The target is the Restriction endonuclease subunit S from Bacteria, and the binder is a 65-residue minibinder.

Target sequence: MRSEWTKKKLSDIADFNPRETIKKGTIAKKIPMDVLRPFYRDISYYVEECFSGGTKFRNGDTIMARITPCLENGKTAQVSILNDGEVGFGSTEYIVFRAKEGITNKDYLYYLVCSPEVRELAIKSMVGSSGRQRVQTDVVKNLEIDVPPLVDQEKIGSFLKSFDDKIALNDRINKNLAA

Starting binder sequence: NNEKLINFYFKAKKFAIEVLFSSKFPKLDDEKLKELKEVEEELAEEFEEVSDDEIKEIIFFFLIR

The two are predicted to dock like this:
Amino acid sequence: MRSEWTKKKLSDIADFNPRETIKKGTIAKKIPMDVLRPFYRDISYYVEECFSGGTKFRNGDTIMARITPCLENGKTAQVSILNDGEVGFGSTEYIVFRAKEGITNKDYLYYLVCSPEVRELAIKSMVGSSGRQRVQTDVVKNLEIDVPPLVDQEKIGSFLKSFDDKIALNDRINKNLAA
Amino acid sequence: NNEKLINFYFKAKKFAIEVLFSSKFPKLDDEKLKELKEVEEELAEEFEEVSDDEIKEIIFFFLIR
Repeated sequence: MRSEWTKKKLSDIADFNPRETIKKGTIAKKIPMDVLRPFYRDISYYVEECFSGGTKFRNGDTIMARITPCLENGKTAQVSILNDGEVGFGSTEYIVFRAKEGITNKDYLYYLVCSPEVRELAIKSMVGSSGRQRVQTDVVKNLEIDVPPLVDQEKIGSFLKSFDDKIALNDRINKNLAA
Repeated sequence: NNEKLINFYFKAKKFAIEVLFSSKFPKLDDEKLKELKEVEEELAEEFEEVSDDEIKEIIFFFLIR
């Protein structure tokens, strides 16, 4: 079984900070760092602002805080709140992971990024002054992992997704009761 | 109590991620995933009576065998 898994660099299976365009002067959807909740897959809301810079992403992308303490506090999410085909933006302190078509399942990738192997490496890679340490993105890009066939990625991703779907359901119930 | 139920699902997710991304994890098959999902639903009904160690052992048993 594990013999069908292949060792690959994380950059071989995901695009890091993929290039996207938002026309300057356009009001676009922004996901600020303080919107991200510790260890939640889902993003609660966005604000609309005139685009003036920051990281860009699409639905399905994983966004991870690269700066202390946001990374350690579990500010890592999968984007799902944009319109179809829409490009959103956010903090310059995000690393964006996009699954490569035909190679990587996007749900699997989110959970891989959340895994101890990736998270602990990212945290250990941090450099900078106290309170302003940042992930070294190249260290994360070069991490070698065992990657299963796409069909197994889909099974793993779907299984783990079921937990987050239950969390999202119960989170919505709590919000409705409070309203 | 939805807050306690949310906490249960976070714990279960965390343990499942730790197992599934372990370098020693064997191949998943559809029957094991179905069985584990059924056990997850049973644990969710009694979440206040199940310890963290019990959740981890159940997930480990079904995924690793």

Structures and binding effects alike were computed with a structure prediction model and its scoring of the interface; none was measured.

### Design 1: Ile6→Thr

This mutation, in the binder's helix 1, left predicted binding about the same, and the starting design stayed the incumbent. Ile6 had lain against the target's Asn170 and Asp171. Thr6 touched Ile167 instead and hydrogen-bonded to Asn170. The new polar contact may have made up for the lost hydrophobic surface.

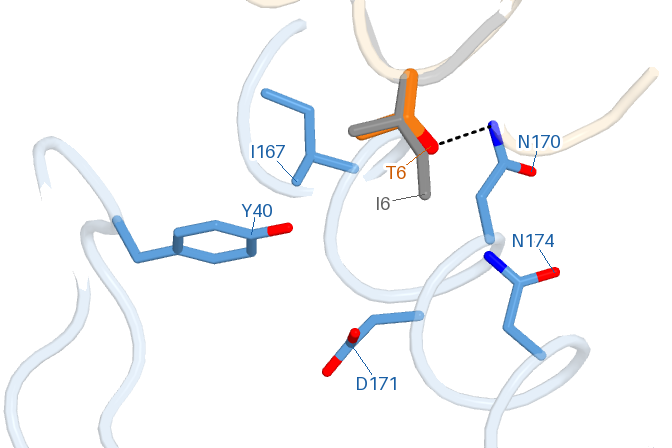
Ile6→Thr, with the old side chain in gray, the new one in orange and the target's Tyr40, Ile167, Asn170, Asp171 and Asn174 in blue. In every panel, a dashed line is a polar contact in that particular model; the text follows the consensus of the predictions, so the two can differ.

### Design 2: Lys27→His

Position 27 sits in the loop after helix 1. The change to His made no real difference in the prediction, so the incumbent stood. Lys27 had no steady partner on the target, and His27 made only marginal contact with Met1, Ser3 and Asp152. With so little gained or lost, a flat result is unsurprising.

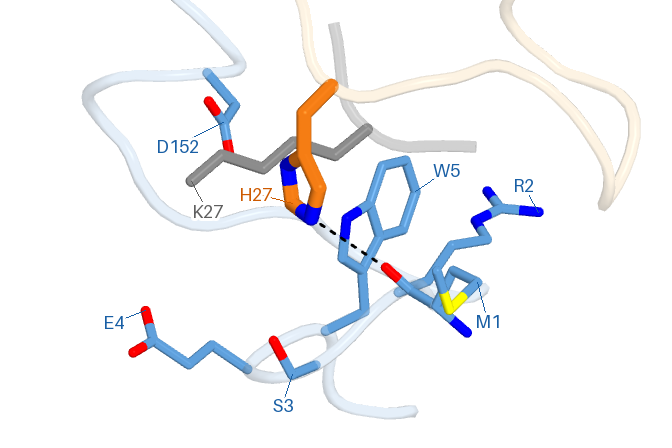
Lys27→His near the target's Met1, Arg2, Ser3, Glu4, Trp5 and Asp152.

### Design 3: Leu5→Thr + Leu28→Arg

The pair, one mutation in helix 1 and one in the loop, came out level with the incumbent, which was kept. Thr5 still touched the target's Asn170, as Leu5 had. Arg28 found no steady partner, whereas Leu28 had rested on Ile156. The modelled binder also shifted on the target, and helix 2 lost the Asp30 salt bridge to Lys155 and the contacts of Leu33 and Leu36 with Phe159. The contacts do not explain why such losses cost nothing.

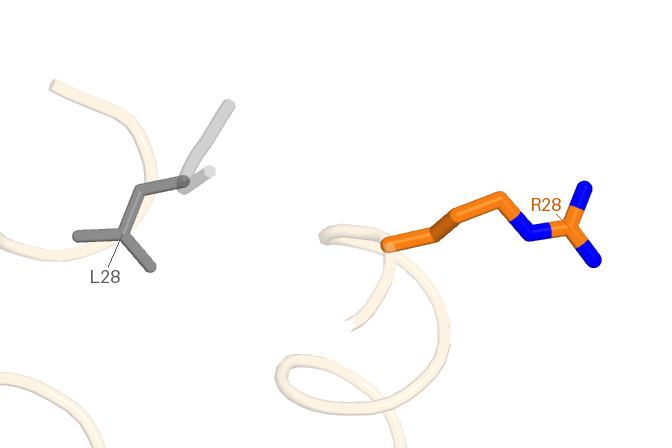
Leu28→Arg, with the old binder laid onto the new pose; no target residue is close enough to be drawn.

### Design 4: Ala12→Ser + Lys27→Arg

Predicted binding was again essentially unchanged, and neither mutation was carried forward. In helix 1, Ser12 kept Ala12's contact with the target's Phe163. In the loop, Arg27 formed salt bridges with Glu4 and Asp152, but it also sat near Lys155. That like charge may have offset some of the benefit.

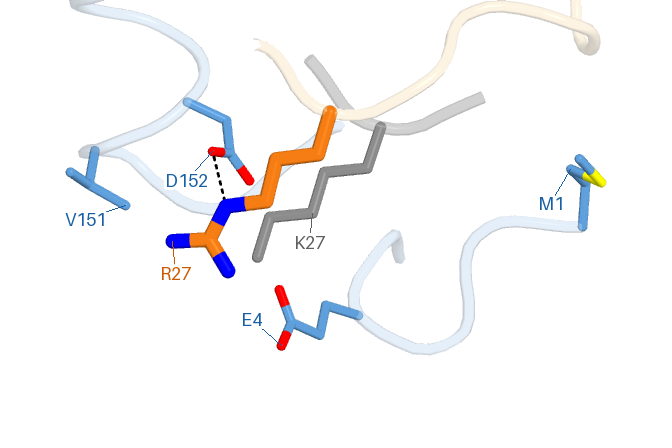
Lys27→Arg near the target's Met1, Glu4, Val151 and Asp152.

### Design 5: Leu5→Pro + Ile17→Arg

This helix 1 pair ranked worse than the incumbent and was dropped. Pro5 kept only a trace of Leu5's contact with the target's Asn170. Ile17 had been set among Tyr111, Ser115 and Leu160; Arg17 still reached all three and added Cys114. A charged side chain probably suits this largely hydrophobic site poorly, but the two mutations were not separated.

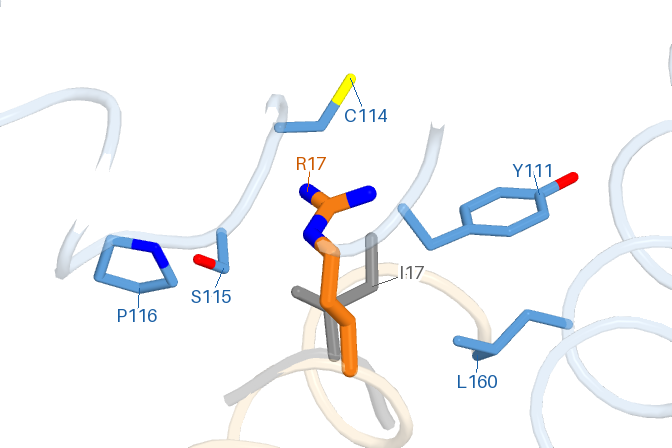
Ile17→Arg near the target's Tyr111, Cys114, Ser115, Pro116 and Leu160.

### Design 6: Phe10→Leu

Trimming this helix 1 aromatic was computed to be neutral, and the incumbent remained. Phe10 had touched the target's Phe39, Tyr40 and Ile167; Leu10 kept the last two and let Phe39 go. Leu is smaller but still hydrophobic, which may be enough here.

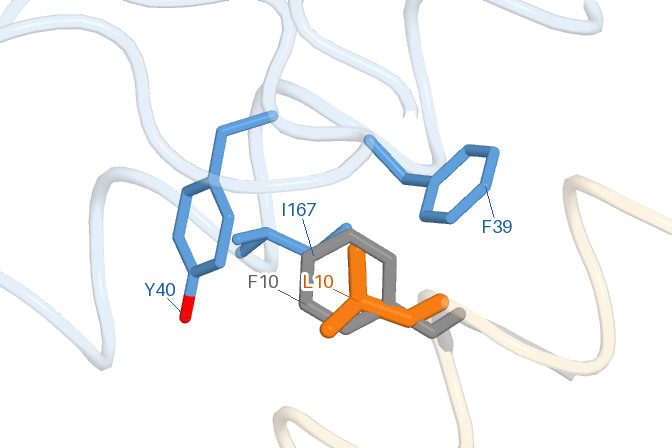
Phe10→Leu near the target's Phe39, Tyr40 and Ile167.

### Design 7: Ile6→Val + Phe10→Leu

Two smaller hydrophobic residues in helix 1 gave no clear change in predicted binding, so the incumbent held. Val6 kept the contact with the target's Asn170 but not the one with Asp171. Leu10 again touched Tyr40 and Ile167 without Phe39. The preserved hydrophobic character may explain the tolerance.

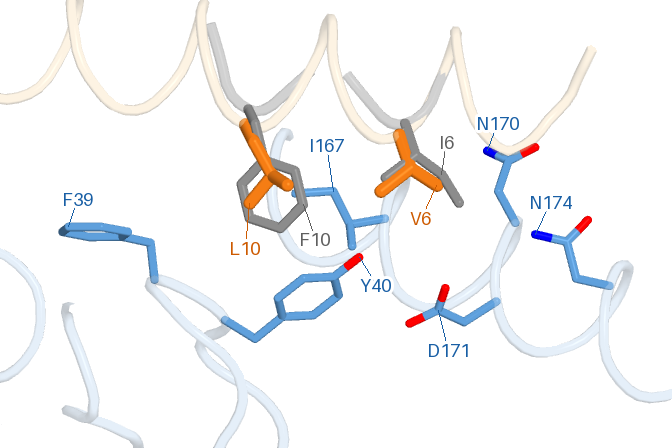
Ile6→Val and Phe10→Leu near the target's Phe39, Tyr40, Ile167, Asn170, Asp171 and Asn174.

### Design 8: Leu20→Ile + Pro26→Lys

This design ranked far better and became the new incumbent, carrying both mutations forward. Leu20, near the end of helix 1, had covered the target's Phe159 and Leu160. Ile20 kept both, added Ile156, and made a hydrogen bond to Arg2 through its backbone. In the loop, Pro26 had no steady partner, while the backbone of Lys26 hydrogen-bonded to Trp5. Neighboring Phe25 also came to rest on Ile156. The wider set of contacts plausibly underlies the gain, though the share of each mutation is unknown.

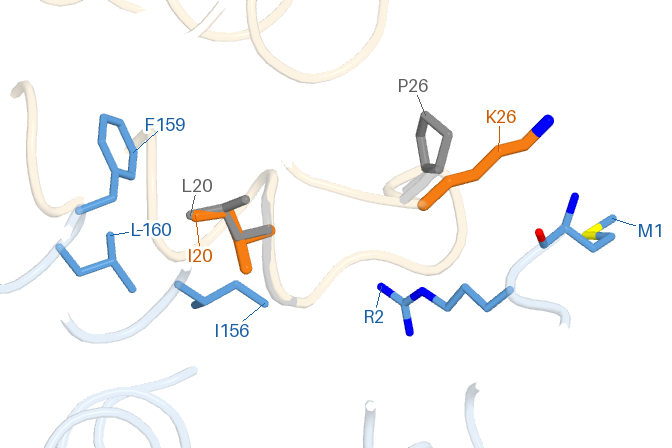
Leu20→Ile and Pro26→Lys near the target's Met1, Arg2, Ile156, Phe159 and Leu160.

### Design 9: Leu5→Val + Glu40→Lys

With one mutation in helix 1 and one in helix 2, this design was predicted to bind more weakly, and the incumbent stayed. Val5 still touched the target's Asn170. Lys40 lost Glu40's contact with Phe163, and the loop lost backbone hydrogen bonds from Phe25 to Arg2 and from Lys26 to Trp5. Those losses may account for the drop, but not for which mutation caused it.

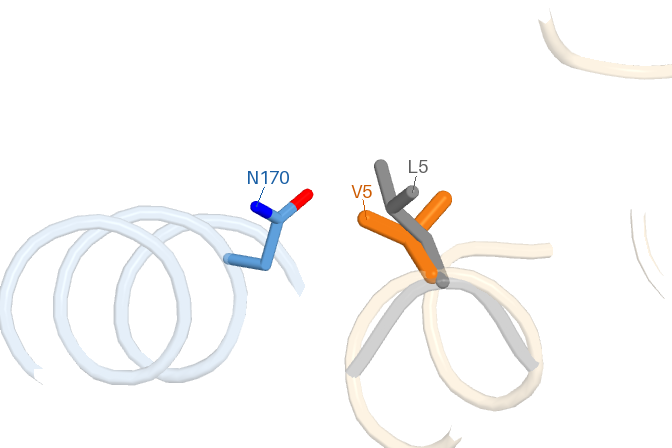
Leu5→Val near the target's Asn170.

### Design 10: Ile20→Lys + Lys26→Met

The prediction put this pair far behind the incumbent, and it was discarded. Lys20 kept only Ile156 of the target residues Ile20 had touched, losing Phe159, Leu160 and the backbone hydrogen bond to Arg2. Met26 had no steady contact, and the backbone hydrogen bond to Trp5 vanished. A charged side chain is a likely mismatch for the hydrophobic surface under position 20, although Met26 may have contributed.

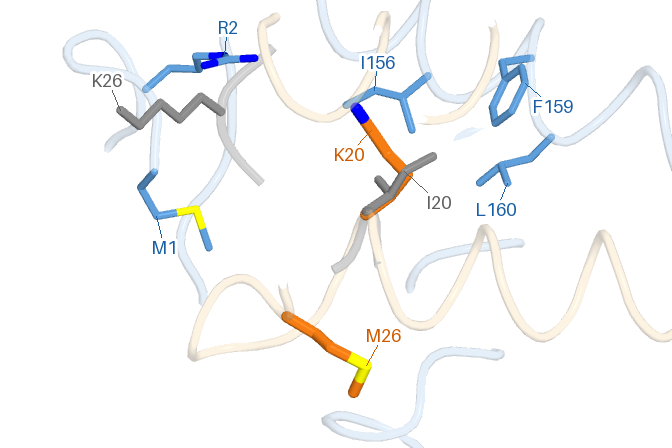
Ile20→Lys and Lys26→Met near the target's Met1, Arg2, Ile156, Phe159 and Leu160.

### Design 11: Leu5→Phe + Phe25→Lys

This combination was computed to be unfavorable, leaving the incumbent in place. In helix 1, Phe5 touched the target's Asn170 just as Leu5 had. In the loop, Phe25 had lain on Trp5 and Ile156 and hydrogen-bonded to Arg2 through its backbone; Lys25 merely rested against Arg2. Placing positive charge beside Arg2 in exchange for hydrophobic contact probably hurt, though Phe5 was not tested alone.

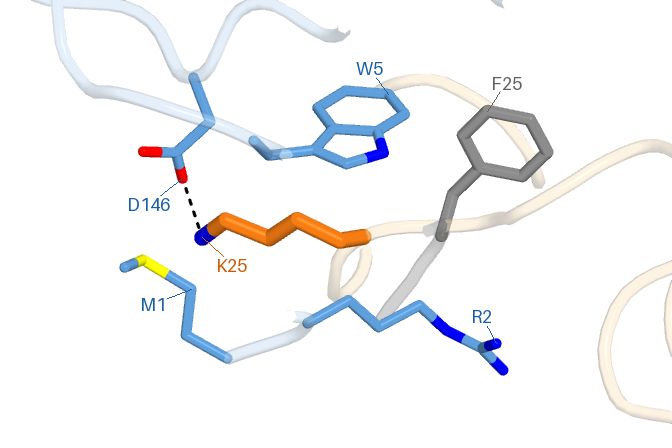
Phe25→Lys, with the old binder laid onto the new pose, near the target's Met1, Arg2, Trp5 and Asp146.

### Design 12: Phe10→Leu + Ser22→Val

Predicted binding was weaker, and the incumbent was retained. Leu10, in helix 1, once more gave up the target's Phe39. At the start of the loop, Ser22 had made a backbone hydrogen bond to Arg2; Val22 lacked it and only grazed Pro116. Backbone hydrogen bonds from Ile20 to Arg2 and Lys26 to Trp5 also disappeared. Phe10→Leu alone had been neutral in the starting design, which casts some suspicion on Val22 without proving it.

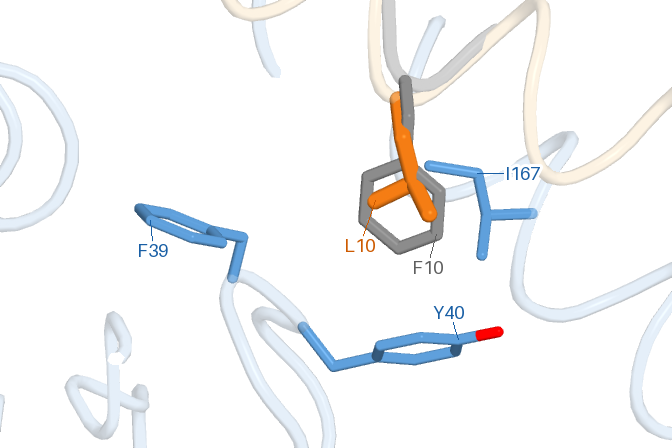
Phe10→Leu near the target's Phe39, Tyr40 and Ile167.

### Design 13: Ala12→Phe

This single helix 1 mutation ranked better and was carried forward in a new incumbent. Ala12 and Phe12 both met the target's Phe163, but Phe offers a much larger aromatic surface, the probable source of the gain. It came despite the loss of Ala16's contact with Phe163 and Leu63's with Phe159.

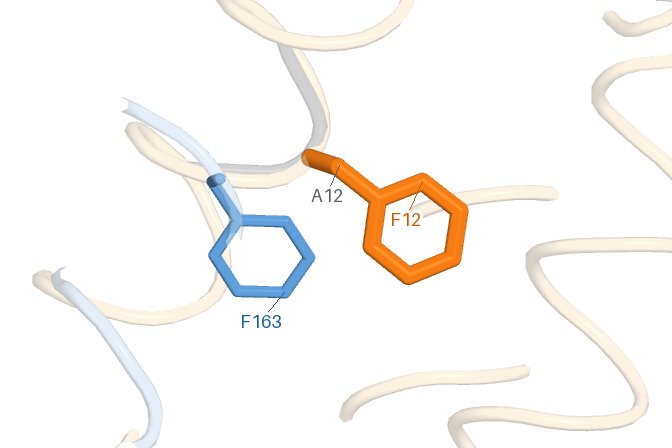
Ala12→Phe near the target's Phe163.

### Design 14: Asn2→Ala + Glu40→Leu

The pair was predicted to strengthen binding, and both mutations entered the incumbent. At the start of helix 1, Ala2 kept Asn2's contacts with the target's Asn170 and Asn174 and added Ile173. In helix 2, Leu40 met Phe163 as Glu40 had, but with a hydrophobic side chain in place of a charged one. That better match may have helped; the contribution of each mutation remains unresolved.

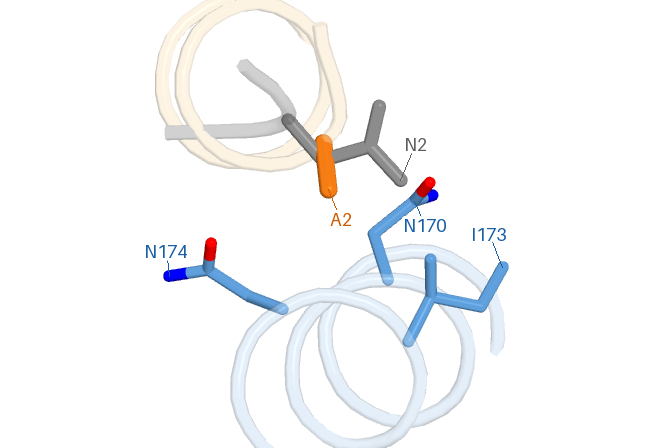
Asn2→Ala near the target's Asn170, Ile173 and Asn174.

### Design 15: Lys27→His + Leu33→Phe

This design fell far behind in the prediction, and the incumbent was unchanged. His27, in the loop, had only marginal contacts with the target's Met1, Arg2 and Ser3. In helix 2, Phe33 still lay on Phe159, as Leu33 had, but Ile20 and Ser22 lost their backbone hydrogen bonds to Arg2. Since Lys27→His alone had been neutral in the starting design, the bulkier Phe33 is the likelier culprit, perhaps by disturbing the fit.

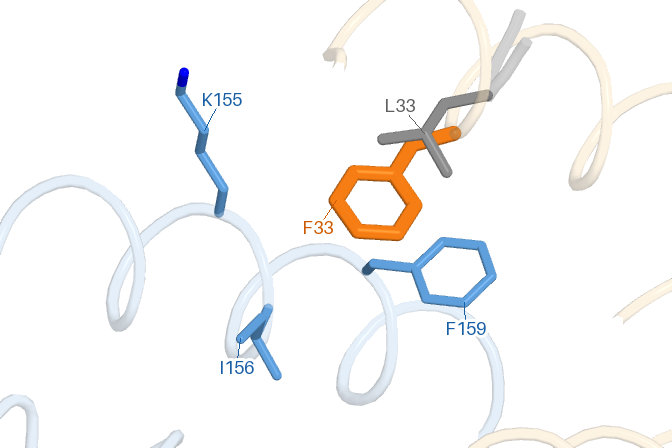
Leu33→Phe near the target's Lys155, Ile156 and Phe159.

### Design 16: Phe10→Met + Lys37→Phe

Neither gain nor loss of note was predicted, and the incumbent stood. Met10, in helix 1, kept the target's Tyr40 and Ile167 but not Phe39. In helix 2, Lys37 had no steady partner, while Phe37 covered Phe159, Ser162 and Phe163. The backbone hydrogen bond from Lys26 to Trp5 was lost, which may have offset the new contacts.

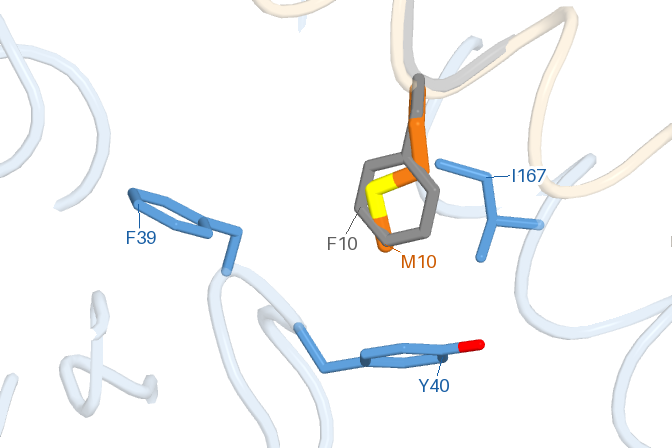
Phe10→Met near the target's Phe39, Tyr40 and Ile167.

### Final design

The best design overall was the one from Design 14, carrying Asn2→Ala, Ala12→Phe, Leu20→Ile, Pro26→Lys and Glu40→Leu. It ranked far better than the starting design, with a confidently predicted interface.

Final binder sequence: NAEKLINFYFKFKKFAIEVIFSSKFKKLDDEKLKELKEVLEELAEEFEEVSDDEIKEIIFFFLIR

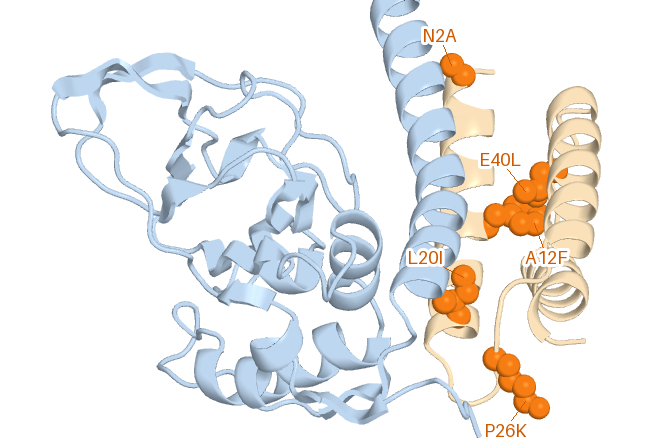
The whole final complex, with the target in pale blue, the binder in pale orange and the side chains that differ from the start as orange spheres.

### What this target wants from a binder

The predictions favor a hydrophobic helix 1. Large aromatic Phe12 against the target's Phe163 is the clearest lesson, because it was tested alone. Ile20 suits the surface formed by Ile156, Phe159 and Leu160; Lys there, and Arg at position 17, appeared only in losing pairs, so charge at either site is best avoided. Position 10 needs a hydrophobic side chain but tolerated Leu and Met, and position 6 accepted Thr or Val.

In helix 2, Leu33 and Leu40 face Phe159 and Phe163. The predictions favor keeping Leu33 rather than Phe, and Leu over Lys at position 40, though all of these were tested in pairs. The loop appears to matter through backbone hydrogen bonds from Ser22 and Phe25 to Arg2, and from Lys26 to Trp5. Hydrophobic Phe25 looks worth keeping, while position 27 seems to matter little.

Lys13, which pairs with Asp164, and Asp30, which pairs with Lys155, match the target's charges, but neither was mutated, so their importance is inferred from contacts alone.